Designing an antibody Fv against 5-carboxymethyl-2-hydroxymuconate Delta-isomerase

The target is 5-carboxymethyl-2-hydroxymuconate Delta-isomerase from Flavobacterium. Its site consists mainly of two helical stretches and a loop, mixing charged side chains with small hydrophobic patches. Nothing here is measured: structures and binding effects alike are computational predictions.

Target sequence: MPNFIIDCSENVTRLKTTAEIMQEVFDAALSTNLFTLPEIKVRINAFSDYNNGNTQEDFIHVFGYIMEGRNAEQKGNLSKVIVTKLKDLLPQVPSISMNIQDFEKESYFNSKSI

Starting Fv: VH: QVQLQQPGTDLVKPGASVKLSCKASGYGVRTLPRHWVKQRPGQGLEWIGNILPLTANINQNEKFKNKATLTVDKSSSTAYMHLSSLTSEDSAVYYCAIFSSMRTYWGQGTTLTVSS VL: DIVMTQSQKFMSTSVGDRVSVTCKASQNLLGYVAWYQQKPGQSPKALIYSASKRVSGVPDRFTGSGSGTDFTLTISDVQSEDLTEYFCEQLYTNSMTFGGGTKLEIK

Predicted structure:
Amino acid sequence: MPNFIIDCSENVTRLKTTAEIMQEVFDAALSTNLFTLPEIKVRINAFSDYNNGNTQEDFIHVFGYIMEGRNAEQKGNLSKVIVTKLKDLLPQVPSISMNIQDFEKESYFNSKSI
Amino acid sequence: QVQLQQPGTDLVKPGASVKLSCKASGYGVRTLPRHWVKQRPGQGLEWIGNILPLTANINQNEKFKNKATLTVDKSSSTAYMHLSSLTSEDSAVYYCAIFSSMRTYWGQGTTLTVSS
Amino acid sequence: DIVMTQSQKFMSTSVGDRVSVTCKASQNLLGYVAWYQQKPGQSPKALIYSASKRVSGVPDRFTGSGSGTDFTLTISDVQSEDLTEYFCEQLYTNSMTFGGGTKLEIK
Repeated sequence: MPNFIIDCSENVTRLKTTAEIMQEVFDAALSTNLFTLPEIKVRINAFSDYNNGNTQEDFIHVFGYIMEGRNAEQKGNLSKVIVTKLKDLLPQVPSISMNIQDFEKESYFNSKSI
Repeated sequence: QVQLQQPGTDLVKPGASVKLSCKASGYGVRTLPRHWVKQRPGQGLEWIGNILPLTANINQNEKFKNKATLTVDKSSSTAYMHLSSLTSEDSAVYYCAIFSSMRTYWGQGTTLTVSS
Repeated sequence: DIVMTQSQKFMSTSVGDRVSVTCKASQNLLGYVAWYQQKPGQSPKALIYSASKRVSGVPDRFTGSGSGTDFTLTISDVQSEDLTEYFCEQLYTNSMTFGGGTKLEIK
């Protein structure tokens, strides 16, 4: 149920493969002890068209969506670990960021519950 | 390539304490939990716990909560395990390990002997 | 807690034989199991991950199979260097849970 969507500039995928980038984000999420391995979902979008403050400098942004119930420290540690992993992987990328939003339990449903 | 270095042996007396070390090197190690595993002679592997260097967060087997204390020195990339009130049942090989990319990478182990 | 059970502690075999080491999990792990070889005085060496994927450099005679709760490591054409200990590990959580181990011995 945790979903990590990686948006990046296309050049980032020429510096490291998409498989490597996704695996590092996956491993970082697992390392927090917040999730079981099969729950973690990671995907990546590469953009050829973007504008970052009137530049096309490289970027990575991770949208983190997790089930509600974690506190601010747990969420802060999650984003810190993932962003630090990406900085270590891709030190030449000047903009690496992440946000975390909760899924509302009342409105979340998945097919395993049918 | 991730590598883990541990001292080969340590000899201690009953009732004492010991601090075992595990130095990690290689790419991205500050975001990889350090696992500790105990193996008594002729027996299986028993997970003690892990510590994530970046956050110092600990996940530990309840059996070892009163025996083992996990710490990390981020500047030297070294994880430590403090074992207290040593008995002969603490005589074992202690491994450190890292899980990355669906595989576990092992240190060479430290053989701890608790003997009078 | 996840429990991994290797019901046979010792197995006898001969060079050239085919042998299967089994591991049973206390819950459905899907395919999140690893297999290790451990020789006396050495740290464990990874053989298989994700139930059936061979680690690079591991000989083809080592194969892994299974899903759910039942997992098998099969060694075809057993060599003298294979007569050592094998154990499974669950990969499902950020903790490590190992099977008790199975030692292959010369018949």

Numbering is sequential along each chain. Binder residues carry VH or VL, and unlabelled residues are the target's. The baseline is the best design so far, and each variant is built on it.

VH T55Y/F99M is predicted to diminish affinity sharply. In the baseline, VH T55 rests against N77 and VH F99 against L30. The variant has no reliable pose, so added bulk at the first position and a lost ring at the second are only possible causes.

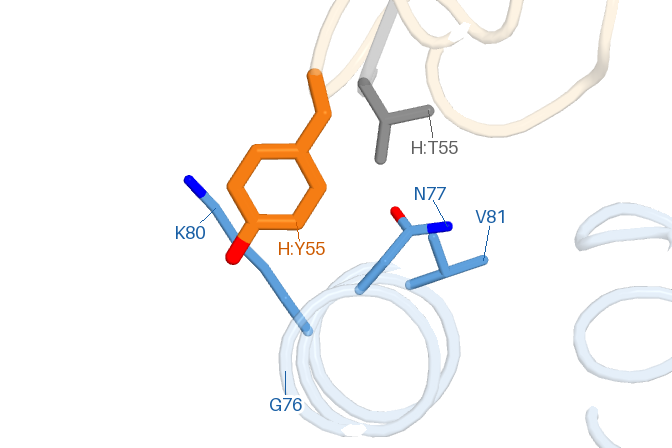
VH T55Y near target G76, N77, K80 and V81, with the old side chain gray, the new one orange and the target blue. Throughout, dashed lines are the polar contacts of just the one model drawn; the discussion ignores those that don't recur across predictions.

The VH S100P/VL L91N variant seems, in the model, to bind far less strongly than the baseline. VH S100 only grazes D27, as VL L91 does L37, yet the complex can no longer be placed with confidence. Proline restricts the backbone and may distort CDR-H3.

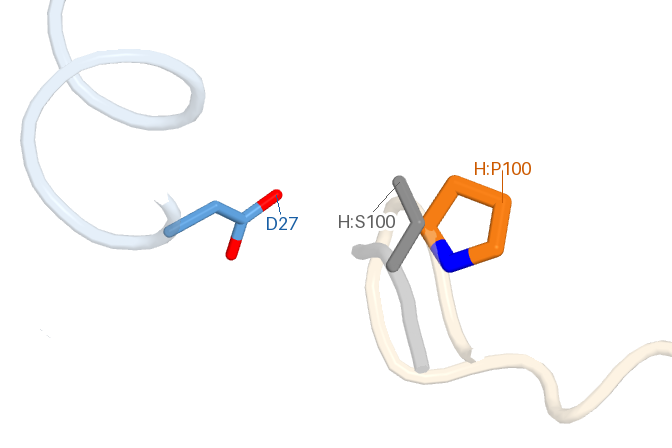
VH S100P beside target D27, overlaid on the baseline pose.

Calculations indicate that VH Y27G/L54P disfavors complex formation. VH Y27 lies against D88 and L89 and hydrogen-bonds to the L89 backbone; glycine keeps none of this. Proline trades the packing of VH L54 on K80, V81 and T84 for a backbone hydrogen bond to K80. Either loss of packing could be responsible.

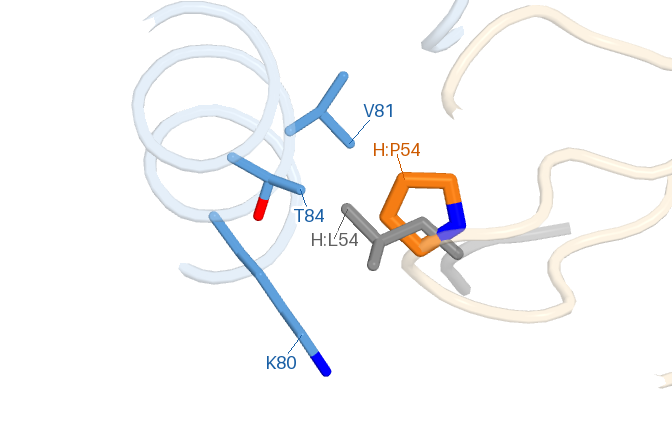
VH L54P with target K80, V81 and T84.

The sequence containing VH S100L/VL L91T is predicted to bind much more loosely. The same two light contacts, with D27 and L37, give way to an uncertain pose. Residues that hardly reach the target may still shape the loops that do.

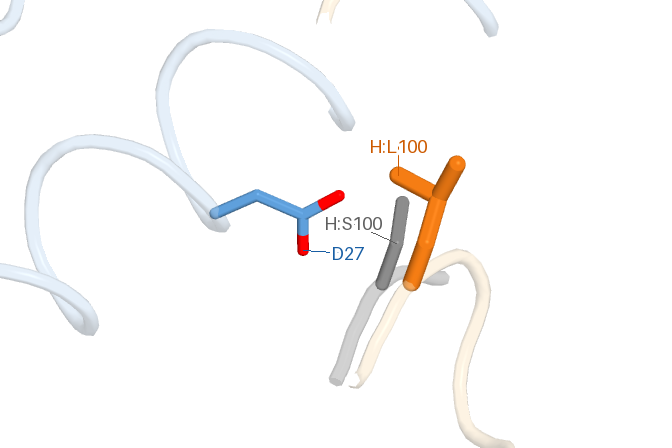
VH S100L beside target D27.

VH L54I/VL T93D is predicted to leave affinity essentially intact. Isoleucine keeps the packing on K80, V81 and T84 and adds a backbone hydrogen bond to K80, while VL D93 settles closer against T36. The helical patch appears to accept a similar hydrophobe, but the baseline stays.

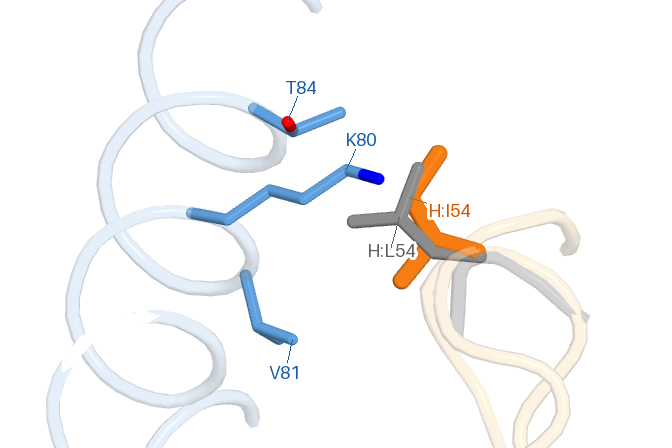
VH L54I with target K80, V81 and T84.

The VH P33A/M102T variant seems, in the model, to bind more strongly, and it becomes the baseline. VH A33 still packs on S31 and adds a backbone hydrogen bond to it, plausibly because alanine has the amide hydrogen that proline lacks. VH T102 gives up methionine's contact with L37. Nearby, VH G28 bonds to K85, VH L32 meets D27, and VH N50 replaces VH N59 in bonding to N33, while VL N94 lets go of S31 and N33. Neither edit can be credited alone.

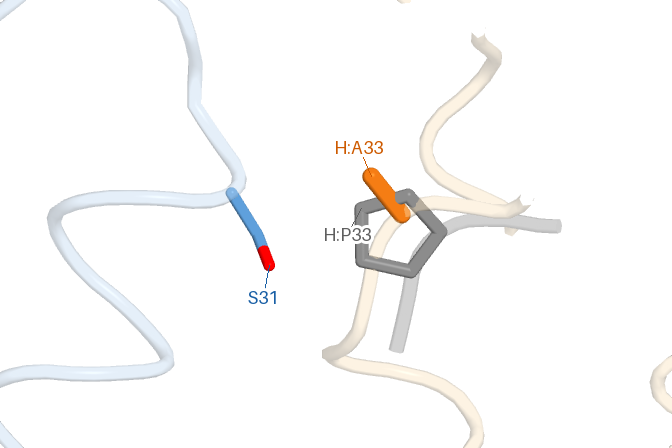
VH P33A beside target S31.

Calculations indicate that VH N50L/T55M strongly disfavors complex formation, and no dependable pose emerges. Leucine cannot make the hydrogen bond that VH N50 offers N33. Methionine, like tyrosine earlier, may be too large where VH T55 meets N77.

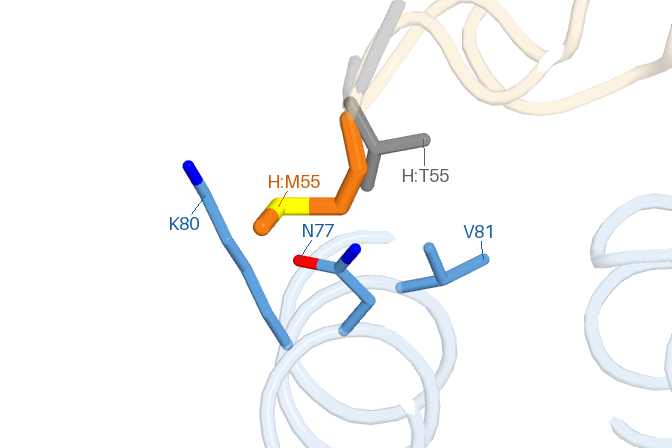
VH T55M near target N77, K80 and V81, overlaid on the baseline pose.

The sequence containing VH L54E/N57Q is predicted to bind more loosely. VH E54 forms a salt bridge with K80 and still packs on K80 and T84, but loses V81. VH Q57 brushes N77 instead of T32 and N33, and VH S100 loses a hydrogen bond to D27. An exposed charge pair may be poor payment for hydrophobic packing.

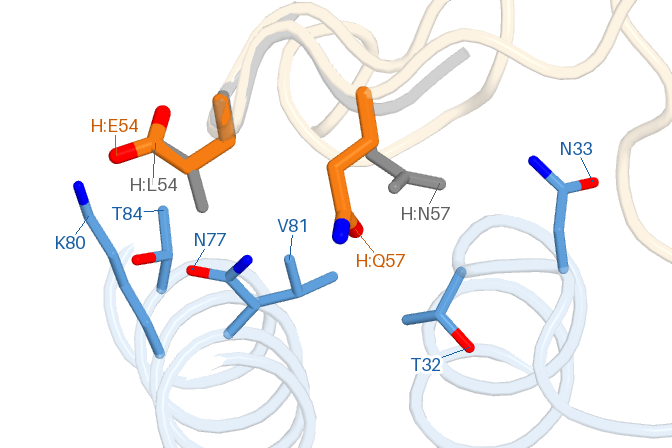
VH L54E/N57Q with target T32, N33, N77, K80, V81 and T84.

VH R30H/F99V is predicted to diminish affinity greatly. Histidine stays on T84 but reduces the salt bridge with D88 to a hydrogen bond. Valine falls short of L30 and L37, both covered by VH F99 in this baseline. New bonds from VH S101 to Q23 and D27 apparently cannot compensate.

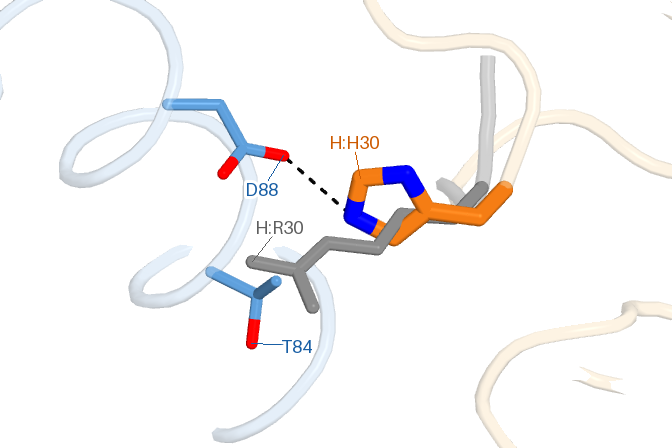
VH R30H with target T84 and D88.

The VH L54T/N59Q variant seems, in the model, to bind far less strongly, and its placement is uncertain. Threonine offers the K80, V81 and T84 patch less hydrophobic surface, while glutamine lengthens the VH N59 side chain that sits against N33. Either could spoil the fit.

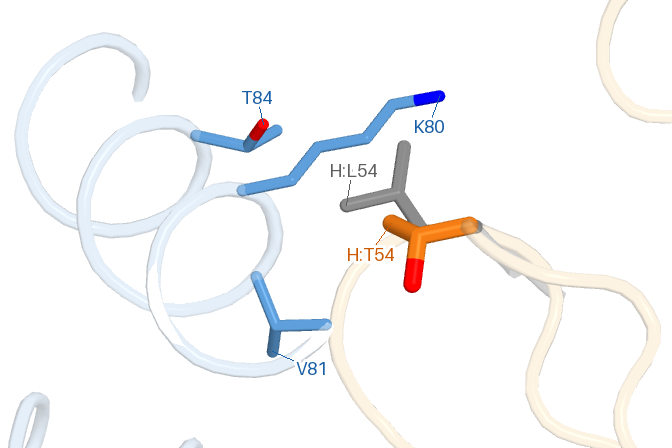
VH L54T with target K80, V81 and T84.

Calculations indicate that VH T31A/S100D heavily disfavors complex formation. VH T31 packs on V81, T84 and K85 and hydrogen-bonds to K85; alanine retains only the K85 packing. VH D100 replaces a hydrogen bond to D27 with a neighboring negative charge, which probably repels it.

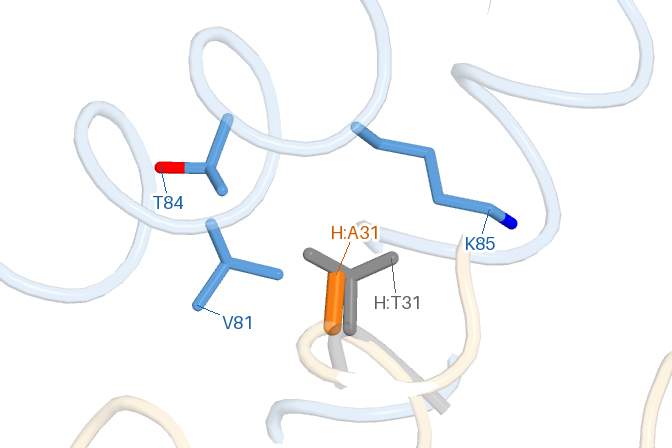
VH T31A with target V81, T84 and K85.

The sequence containing VH G28Y/T31D is predicted to bind much more loosely. VH Y28 keeps the backbone bond to K85 and adds packing on E24. VH D31, however, loses all of threonine's contacts and sits near the like-charged D88, making it the likelier culprit.

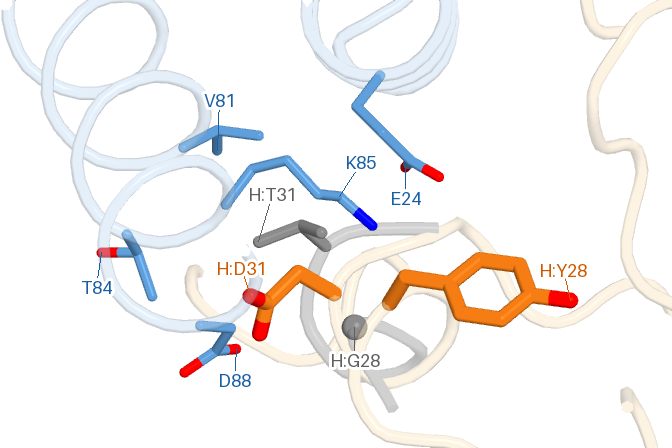
VH G28Y/T31D with target E24, V81, T84, K85 and D88.

VH L32Y/VL L91T is predicted to diminish affinity. VH L32 packs on D27, whereas tyrosine merely skims E24, D27, S31 and K85; VL T91 remains marginal at L37. The backbone bonds of VH G28 and VH A33 disappear as others form, suggesting that the ring shifts CDR-H1.

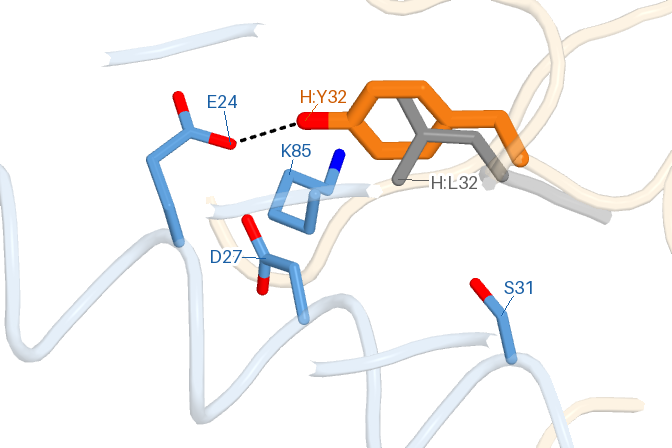
VH L32Y with target E24, D27, S31 and K85.

The VL G31I/Y92D variant seems, in the model, to bind more strongly, and both edits carry forward. VL position 31 has no lasting contact before or after. VL D92 keeps tyrosine's backbone bond with L37 and its packing on P38, but loses T36. These contacts do not explain the gain.

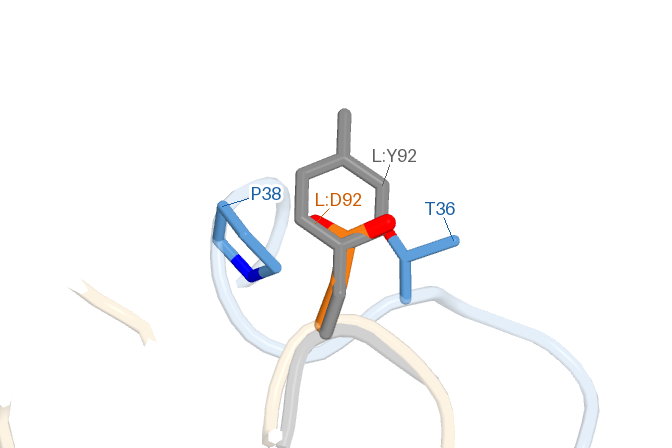
VL Y92D with target T36 and P38.

Calculations indicate that VH S100L/S101A strongly disfavors complex formation, leaving no trustworthy pose. In this baseline, VH S100 grazes D27, while VH S101 packs on Q23 and bonds to D27 through its backbone. Every replacement of VH S100 so far accompanies a large predicted loss, suggesting a need for a small, uncharged polar residue.

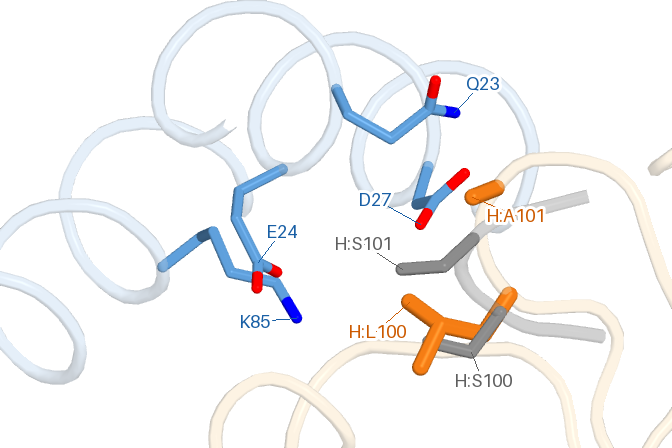
VH S100L/S101A near target Q23, E24, D27 and K85, overlaid on the baseline pose.

The sequence containing VH S101A/VL L30E is predicted to bind about as tightly as the baseline, which stays. VH A101 keeps the backbone bond to D27 and packs on F26 instead of Q23. Its tolerance here points to VH S100L as the previous variant's problem. VL E30 forms a salt bridge with K112, where leucine makes no steady contact. Meanwhile VL D92 releases L37 and P38, and VL N94 moves its hydrogen bonding from the L30 backbone to that of N33 and F35.

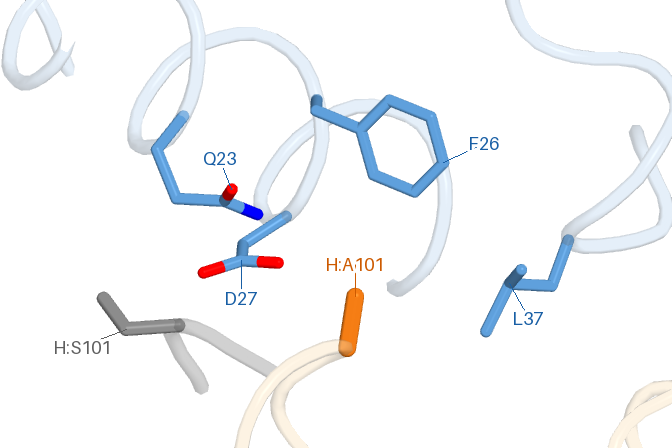
VH S101A with target Q23, F26, D27 and L37, the baseline binder overlaid on the new pose.

VH A33K/T102L is predicted to diminish affinity markedly. Lysine keeps the S31 packing and bonds to N33, but the backbone bond to S31 goes, as does the bond from VH N50 to N33. VH L102 regains L37, while VH Y27 and VH L32 lose packing on D88 and D27. A long side chain at VH position 33 may crowd its neighbors.

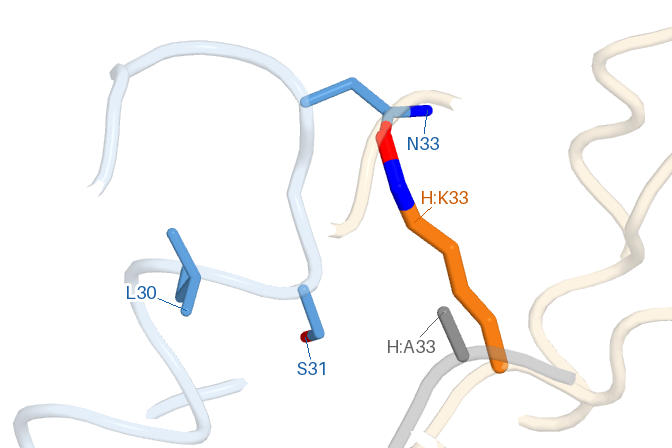
VH A33K with target L30, S31 and N33.

The VL L30E/S95D variant seems, in the model, to bind more strongly, and it becomes the baseline. VL E30 again pairs with K112, with the same shifts at VL D92 and VL N94. Neither serine nor aspartate at VL position 95 holds a target contact. Because VL L30E is part of a neutral variant with VH S101A, the salt bridge cannot simply take the credit, and the contacts leave the difference unexplained.

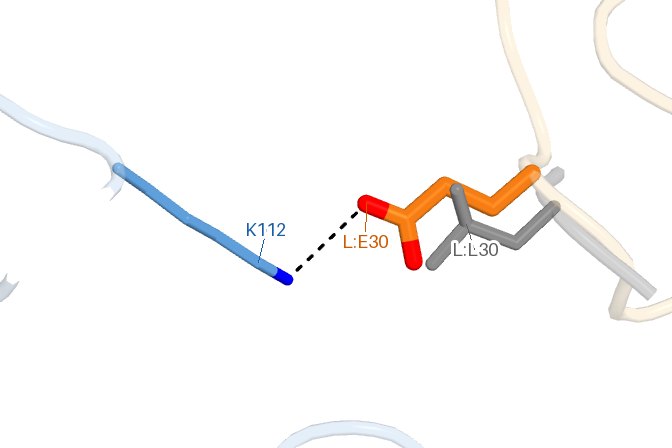
VL L30E with target K112.

This is the best design overall, carrying VH P33A/M102T and VL L30E/G31I/Y92D/S95D. Its interface is modelled with confidence, and its predicted binding is far better than the starting design's.

Final Fv: VH: QVQLQQPGTDLVKPGASVKLSCKASGYGVRTLARHWVKQRPGQGLEWIGNILPLTANINQNEKFKNKATLTVDKSSSTAYMHLSSLTSEDSAVYYCAIFSSTRTYWGQGTTLTVSS VL: DIVMTQSQKFMSTSVGDRVSVTCKASQNLEIYVAWYQQKPGQSPKALIYSASKRVSGVPDRFTGSGSGTDFTLTISDVQSEDLTEYFCEQLDTNDMTFGGGTKLEIK

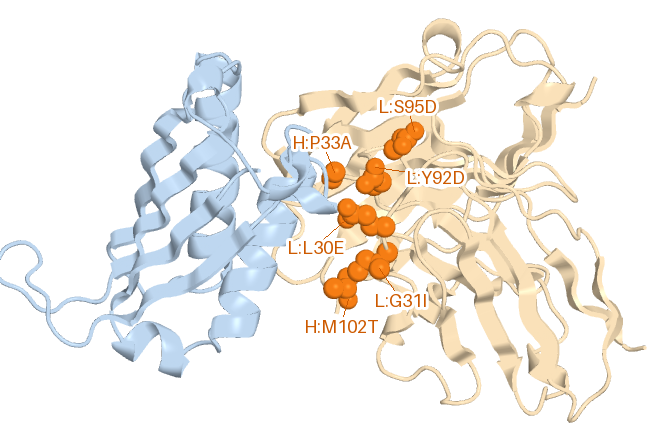
The final complex, with the target pale blue, the binder pale orange and side chains changed from the start as orange spheres.

What the predictions favor is inferred from paired edits, so each preference is provisional. Along the target helix from N77 to L89, they favor aromatic VH Y27 against D88 and L89, positive VH R30 paired with D88, VH T31 packing and bonding at K85, leucine or isoleucine at VH position 54, and compact VH T55. Around D27 to L37, they favor aliphatic VH L32, small VH A33 with its backbone free to bond to S31, polar VH N50 at N33, aromatic VH F99 over L30 and L37, and serine at VH position 100. On the light chain, the best model has VL Y32 on L37 and P38, VL N94 bonding to the loop backbone, and acidic VL E30 facing K112.

The predictions argue against acidic side chains at VH positions 31 and 100, close to D88 and D27, against extra bulk at VH positions 32, 33, 55 and 100, and against trading hydrophobic packing at VH position 54 for polar contacts.